# Mutating a minibinder against the cysteine protease Prp

A cysteine on a helix of the target is the most distinctive residue of this binding site. The target is the ribosomal processing cysteine protease Prp from Erysipelotrichaceae, and the binder is a 66-residue protein with three helices. All structures and binding effects described here come from computation rather than measurement.

Target sequence: MVRVNIGISGDLIQSVTVKGHACSGEYGQDLVCAGVSSIMTGALNALDILFPGQCRLRMADNCMEAAAETGNEQLQAVLRTIVIQLETMEEGFPDNIKVIRKEV

Starting binder: SKDSIPFAALYYLGDRYQKSKDPAEKEAAARTAFAPARALKKIDAKNGGPLTKEINDILKYYFPDQ

The binder's opening loop and first helix lie around that cysteine, target C33, while its second and third helices face the target's T41 to D48 and L57 to A60. Each round mutates the working design, the best so far, and is judged against it.

## Round 1: P to Q at position 36, L to M at position 40

In the second helix, binder P36 only grazes target T41, and L40 rests on target T41 and M59. The mutated pair is predicted to outperform the starting design and is carried forward. Q36 packs on T41 and hydrogen-bonds to it and to the backbone of target S37, while M40 keeps the leucine's partners. The new polar contacts may explain the gain, although neither mutation is tested alone.

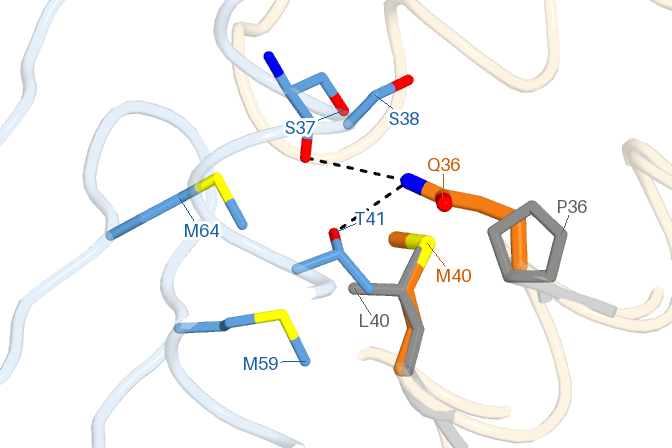
P to Q at position 36 and L to M at position 40 near target S37, T41 and M59, with old side chains gray, new ones orange and target residues blue. These views use one predicted model apiece and draw its polar contacts as dashes; some don't hold up in repeat predictions, and the text doesn't count them.

## Round 2: S to E at position 4, A to L at position 8, M to L at position 40, L to N at position 51

Binder S4 hydrogen-bonds to the backbone of target D61, and A8 touches target C33. Binder M40 and L51 both lean on target M59. Predicted binding is sharply down, and the set is dropped. No reliable binding arrangement emerges, so the loss cannot be traced to particular contacts.

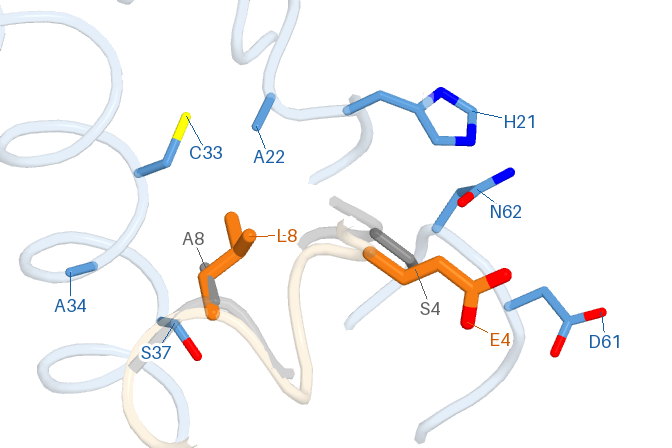
S to E at position 4 and A to L at position 8, with target C33, A34 and D61.

## Round 3: S to D at position 4

This mutation acidifies the loop position where the binder's serine meets target D61. Predicted affinity hardly moves, and S4 stays. D4 gains a hydrogen bond to target H21 but brings its negative charge close to D61, effects that may cancel.

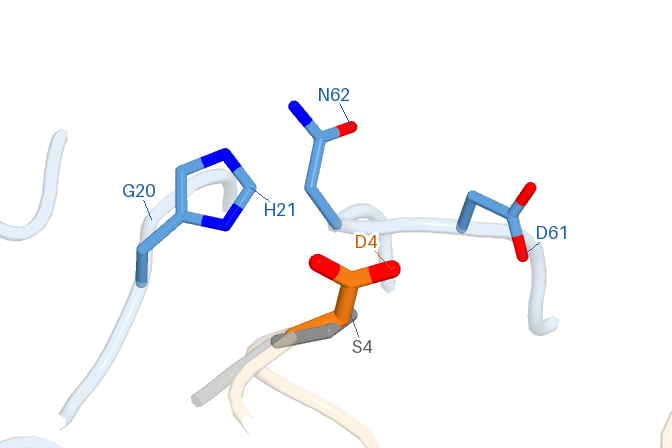
S to D at position 4, with target H21, D61 and N62.

## Round 4: I to H at position 5

At the start of the first helix, binder I5 nestles among target C33, V36, N62 and C63, and its backbone hydrogen-bonds to target G20 and S37. Modelled engagement of the target wanes, so I5 is kept. H5 touches target V18, C33 and V36 but lacks those hydrogen bonds, and binder D3 loses its backbone bond to target A22. A flat, polar ring probably suits this largely nonpolar pocket poorly.

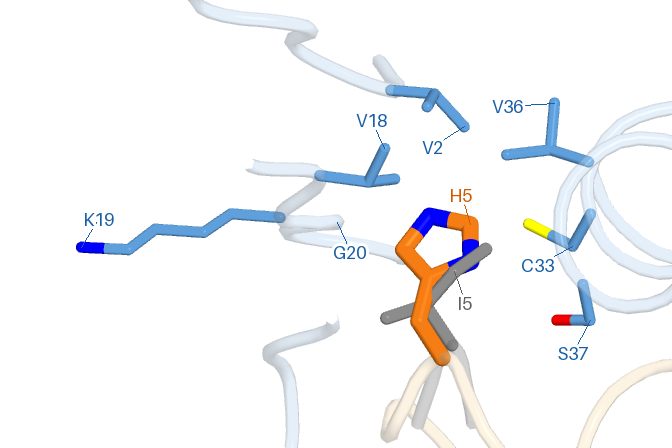
I to H at position 5, with target V18, G20, C33 and V36.

## Round 5: I to K at position 5

Lysine now replaces the same binder isoleucine against target C33 and V36. The variant is predicted to underperform the working design by a wide margin and is discarded. K5 retains contact only with target N62, likely because burying a charge in this pocket is costly.

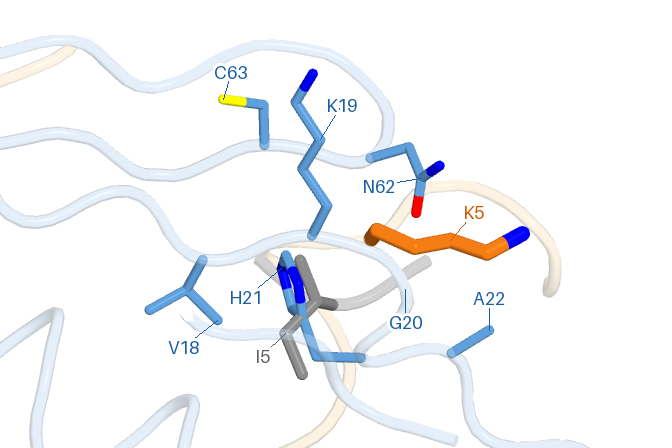
I to K at position 5, with target V18, G20, N62 and C63.

## Round 6: A to Y at position 9

Binder A9, a turn further along the first helix, touches only target A34. Computed binding is up, and Y9 joins the working design. The tyrosine covers target A34 and S38, and its backbone hydrogen-bonds to target S37. Although binder Q36 loses its bond to S37, the ring plausibly compensates by covering surface that alanine cannot reach.

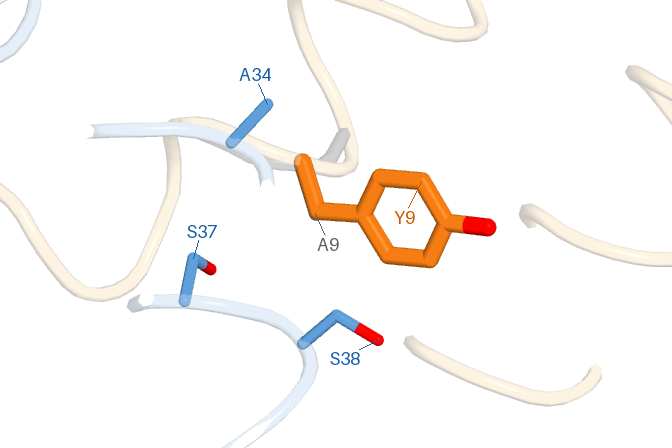
A to Y at position 9, with target A34, S37 and S38.

## Round 7: S to M at position 1, I to V at position 43

The backbone of binder S1 hydrogen-bonds to target D61, while I43, in the second helix, packs against target L44, D48, L57 and M59. Predicted affinity moves downward, and neither mutation is kept. M1 finds no lasting partner, and the shorter V43 no longer reaches D48 or L57. Either loss could be responsible.

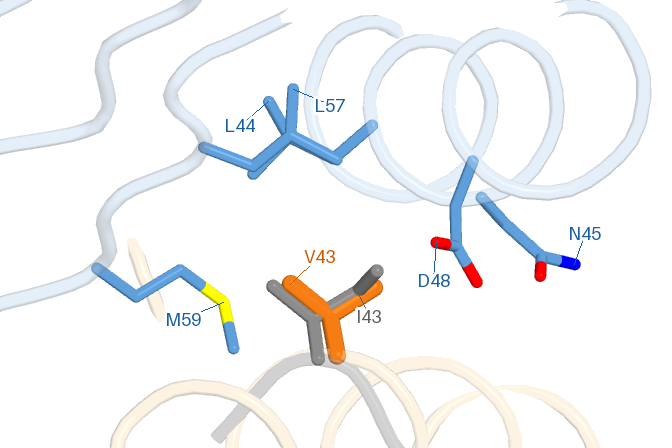
I to V at position 43, with target L44, D48, L57 and M59.

## Round 8: S to D at position 4, F to Y at position 7, K to L at position 46, D to E at position 57

Binder S4 hydrogen-bonds to target D61, F7 brushes target S37 and D61, and K46 forms a salt bridge with target D48. The binder's D57 has no persistent target partner. Modelled engagement intensifies, and all four mutations are carried forward.

L46 trades the salt bridge for nonpolar contact with target L57. Binder D4 sits near the like charge of D61, Y7 remains marginal, and E57 stays clear of the target. Since D4 alone was neutral earlier, the leucine is a plausible source of the gain, but it is not isolated.

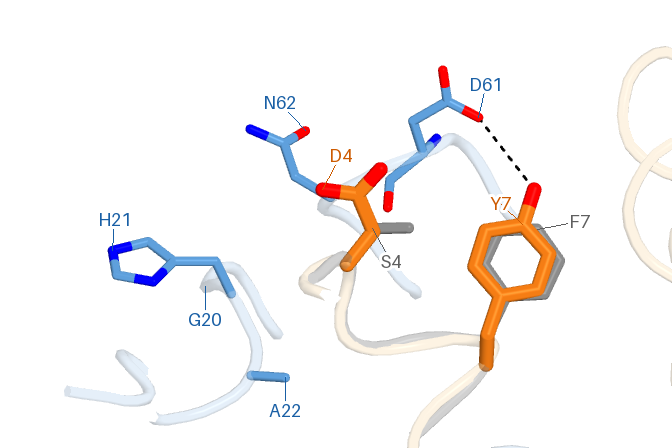
S to D at position 4 and F to Y at position 7, with target H21, D61 and N62.

## Round 9: I to K at position 43

Binder I43 spans target L44, L57 and M59, beside the acidic D48. The lysine variant is predicted to fall far short of the working design and is set aside. K43 pairs with D48 but leaves L57 and M59, while binder K42 loses its bonds to target N45 and D48. The new salt bridge apparently cannot repay the lost packing and the disturbance next door.

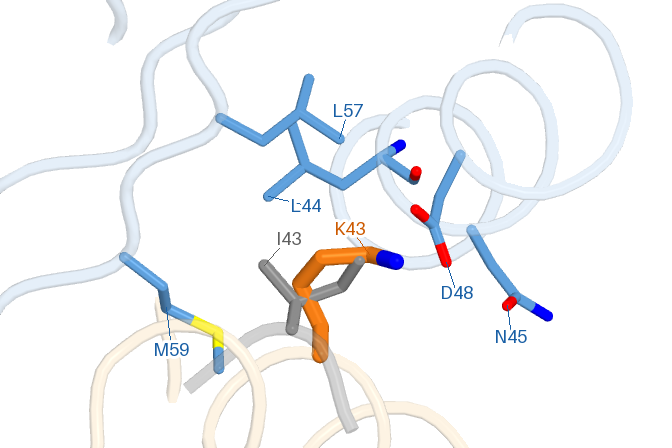
I to K at position 43, with target L44, D48, L57 and M59.

## Round 10: I to Q at position 5, Y to R at position 12, A to P at position 39, K to V at position 42

Binder I5 fills the pocket by target C33, Y12 rests on target A34, A39 touches target N45, and K42 bonds to N45 and D48. Computed binding drops steeply, and the working design stands. The variant has no dependable docked structure. A polar residue in the pocket and a proline within a helix are both suspects, but their effects cannot be separated.

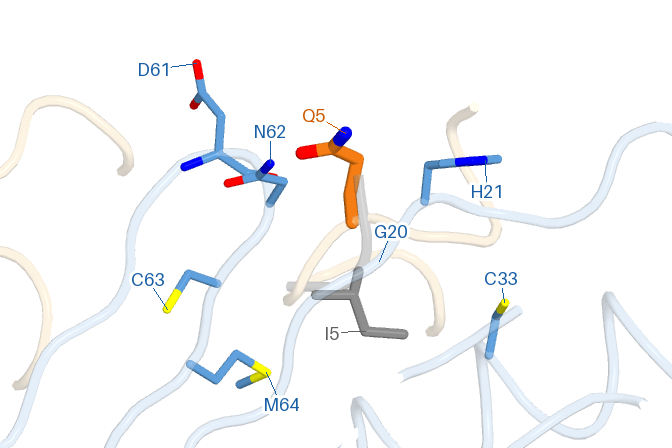
I to Q at position 5, overlaid on the earlier design's pose, with target G20, C33, N62 and M64.

## Round 11: D to V at position 44

Binder D44, in the second helix, makes only glancing contact with target M59. Predicted affinity declines, so D44 remains. V44 packs on M59, but its neighbour I43 loses target M59 and D48. The valine may displace a more useful contact.

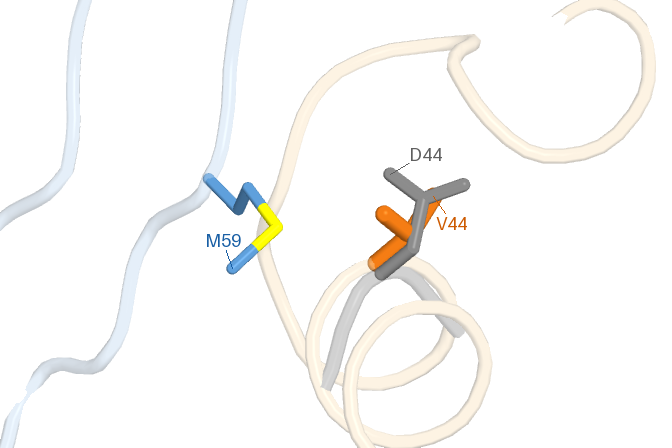
D to V at position 44, with target M59.

## Round 12: I to L at position 5, A to Q at position 8

Binder I5 and A8 both touch target C33, with I5 also reaching G20, V36 and N62. Modelled engagement persists about unchanged, and the pair is not adopted. Q8 still touches C33, while L5 shifts toward target V18, K19 and M64 without the isoleucine's backbone hydrogen bonds. This suggests that aliphatic filling of the pocket matters more than those particular bonds.

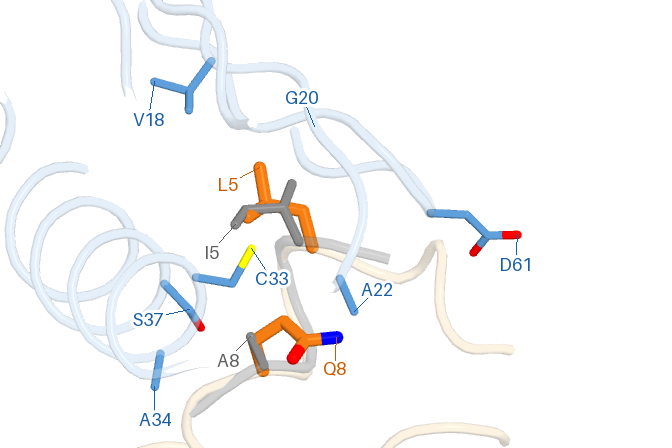
I to L at position 5 and A to Q at position 8, with target V18, G20 and C33.

## Round 13: P to I at position 6, Y to F at position 9, E to K at position 54, P to G at position 64

Binder P6 lies against target D61, N62 and M64, and Y9 covers target A34 and S38. The binder's E54 and P64 make no lasting target contact. This set is predicted to underperform the working design severely and is dropped. I6 swaps target N62 for A60, and F9 keeps its packing but loses the backbone bond to target S37. These modest changes do not readily explain so large a loss.

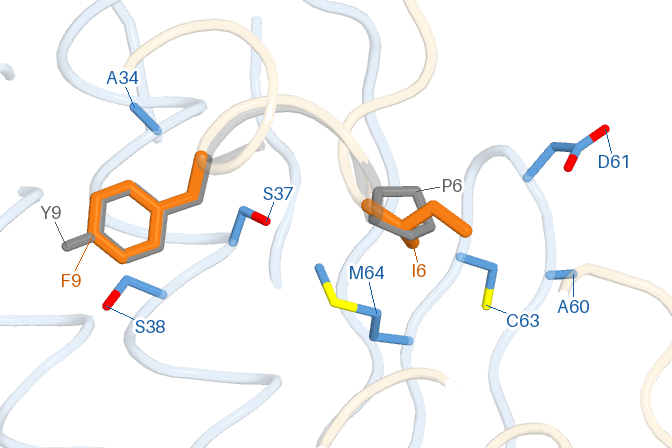
P to I at position 6 and Y to F at position 9, with target A34, S37, S38 and M64.

## Round 14: K to T at position 2

Binder K2, in the opening loop, has no regular partner on the target. Predicted binding is essentially flat, and K2 stays. T2 is equally detached, which probably accounts for the indifference.

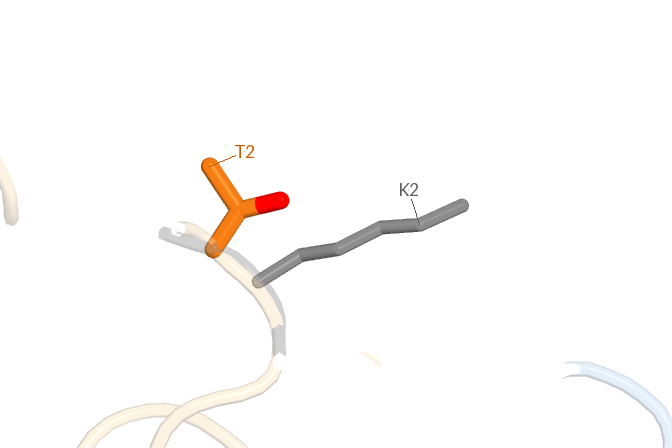
K to T at position 2, with no target residue near enough to draw.

## Round 15: A to K at position 8

The methyl group of binder A8 sits against target C33. With lysine there, computed affinity moves downward, and the alanine is retained. K8 forms a salt bridge with target D30, but binder I5 loses its contact with C33 and its backbone bond to target G20. Because glutamine was tolerated alongside L5, size alone is an unlikely cause; lysine may instead pull the helix out of position.

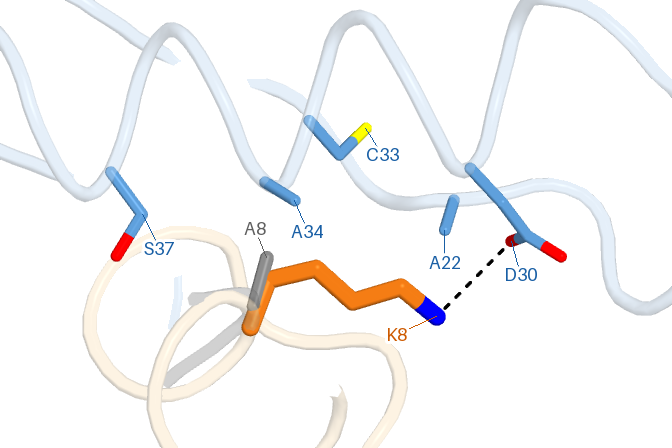
A to K at position 8, with target A22, D30, C33 and A34.

## Round 16: D to N at position 3, Y to F at position 7, Y to A at position 9, L to K at position 46

Binder D3 shares a backbone hydrogen bond with target A22, and Y7 skims target S37 and D61. Binder Y9 covers target A34 and S38, and L46 meets target L57. Modelled engagement wanes markedly, and the set is discarded. N3 and F7 behave like their predecessors, but A9 hardly reaches the target, and K46 returns from L57 to target D48. The loss fits the reversal of earlier gains, though it cannot be apportioned.

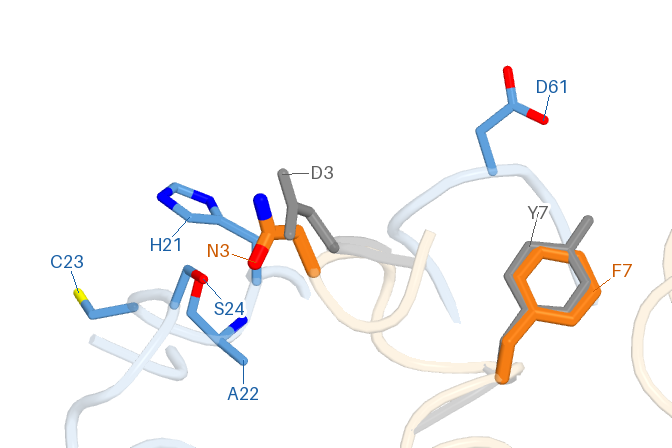
D to N at position 3 and Y to F at position 7, with target H21, A22 and D61.

## Round 17: A to E at position 8, L to E at position 51

Binder A8 touches target C33, and L51, in the third helix, lies on target M59 and A60. The pair is predicted to underperform the working design and is not kept. E8 still meets C33, whereas E51 leaves M59 and approaches the negative charge of target D61. Binder D3 also loses its backbone bond to target A22. Repulsion and lost packing may contribute, but neither mutation is isolated.

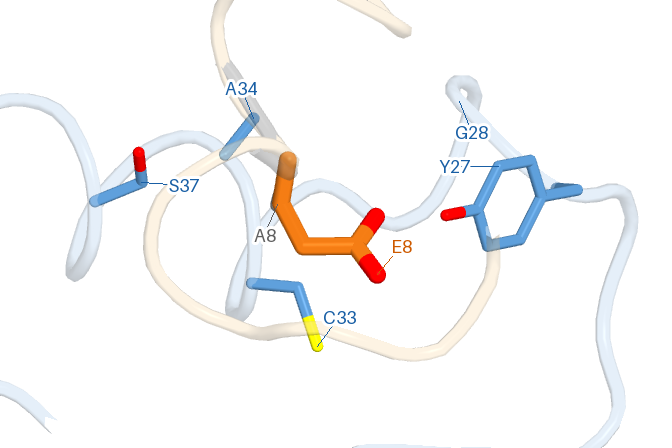
A to E at position 8, with target Y27, C33 and A34.

## Round 18: I to M at position 5, Y to F at position 9, M to K at position 40, L to F at position 46

Binder I5 occupies the pocket by target C33, and Y9 covers target A34 and S38. Binder M40 rests on target T41 and M59, and L46 on target L57. Predicted binding is far down, and the working design is unchanged.

M5 reaches further, to target V2, V18 and M64, and K40 hydrogen-bonds to target S37 and T41. However, F46 exchanges L57 for target D48, binder P6 and F9 lose their backbone bonds to S37, and binder Q36 loses its bond to T41. A charge beside M59 may also be costly, but no single cause stands out.

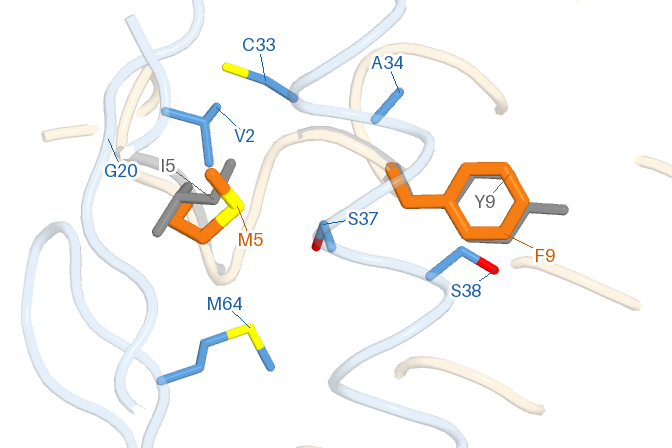
I to M at position 5 and Y to F at position 9, with target V2, C33, A34 and S38.

## The final design and what Prp asks of a binder

The best design is that of round 8, which combines the mutations of rounds 1, 6 and 8 to give D4, Y7, Y9, Q36, M40, L46 and E57. It is predicted to bind far better than the starting design, and its interface is modelled with confidence.

Final binder: SKDDIPYAYLYYLGDRYQKSKDPAEKEAAARTAFAQARAMKKIDALNGGPLTKEINEILKYYFPDQ

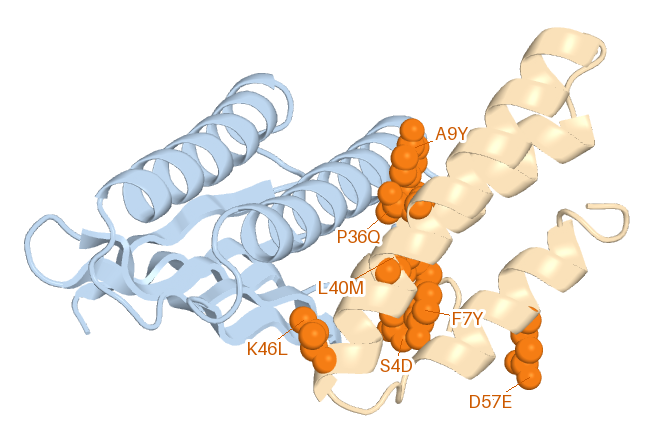
The final complex, with the target pale blue, the binder pale orange and the side chains that differ from the start as orange spheres.

The predictions favor two nonpolar anchors on the binder. Position 5 needs an aliphatic side chain, isoleucine or possibly leucine, in the pocket by target C33 and V36. Position 43 does best with isoleucine across target L44, L57 and M59. Around these anchors, the predictions favor tyrosine at position 9 over target A34 and S38, with alanine sufficient at position 8.

With less certainty, because these residues change only in combination, they favor Q36 and K42 as polar partners for target T41, N45 and D48, and nonpolar M40, L46 and L51 along target L57 to A60. Binder positions 2 and 4 tolerate the single mutations tried.

The mutations to avoid are lysine at either anchor or at position 8, histidine at position 5 and valine at position 44. In these models, a new salt bridge or an added contact does not compensate for unseating an anchor.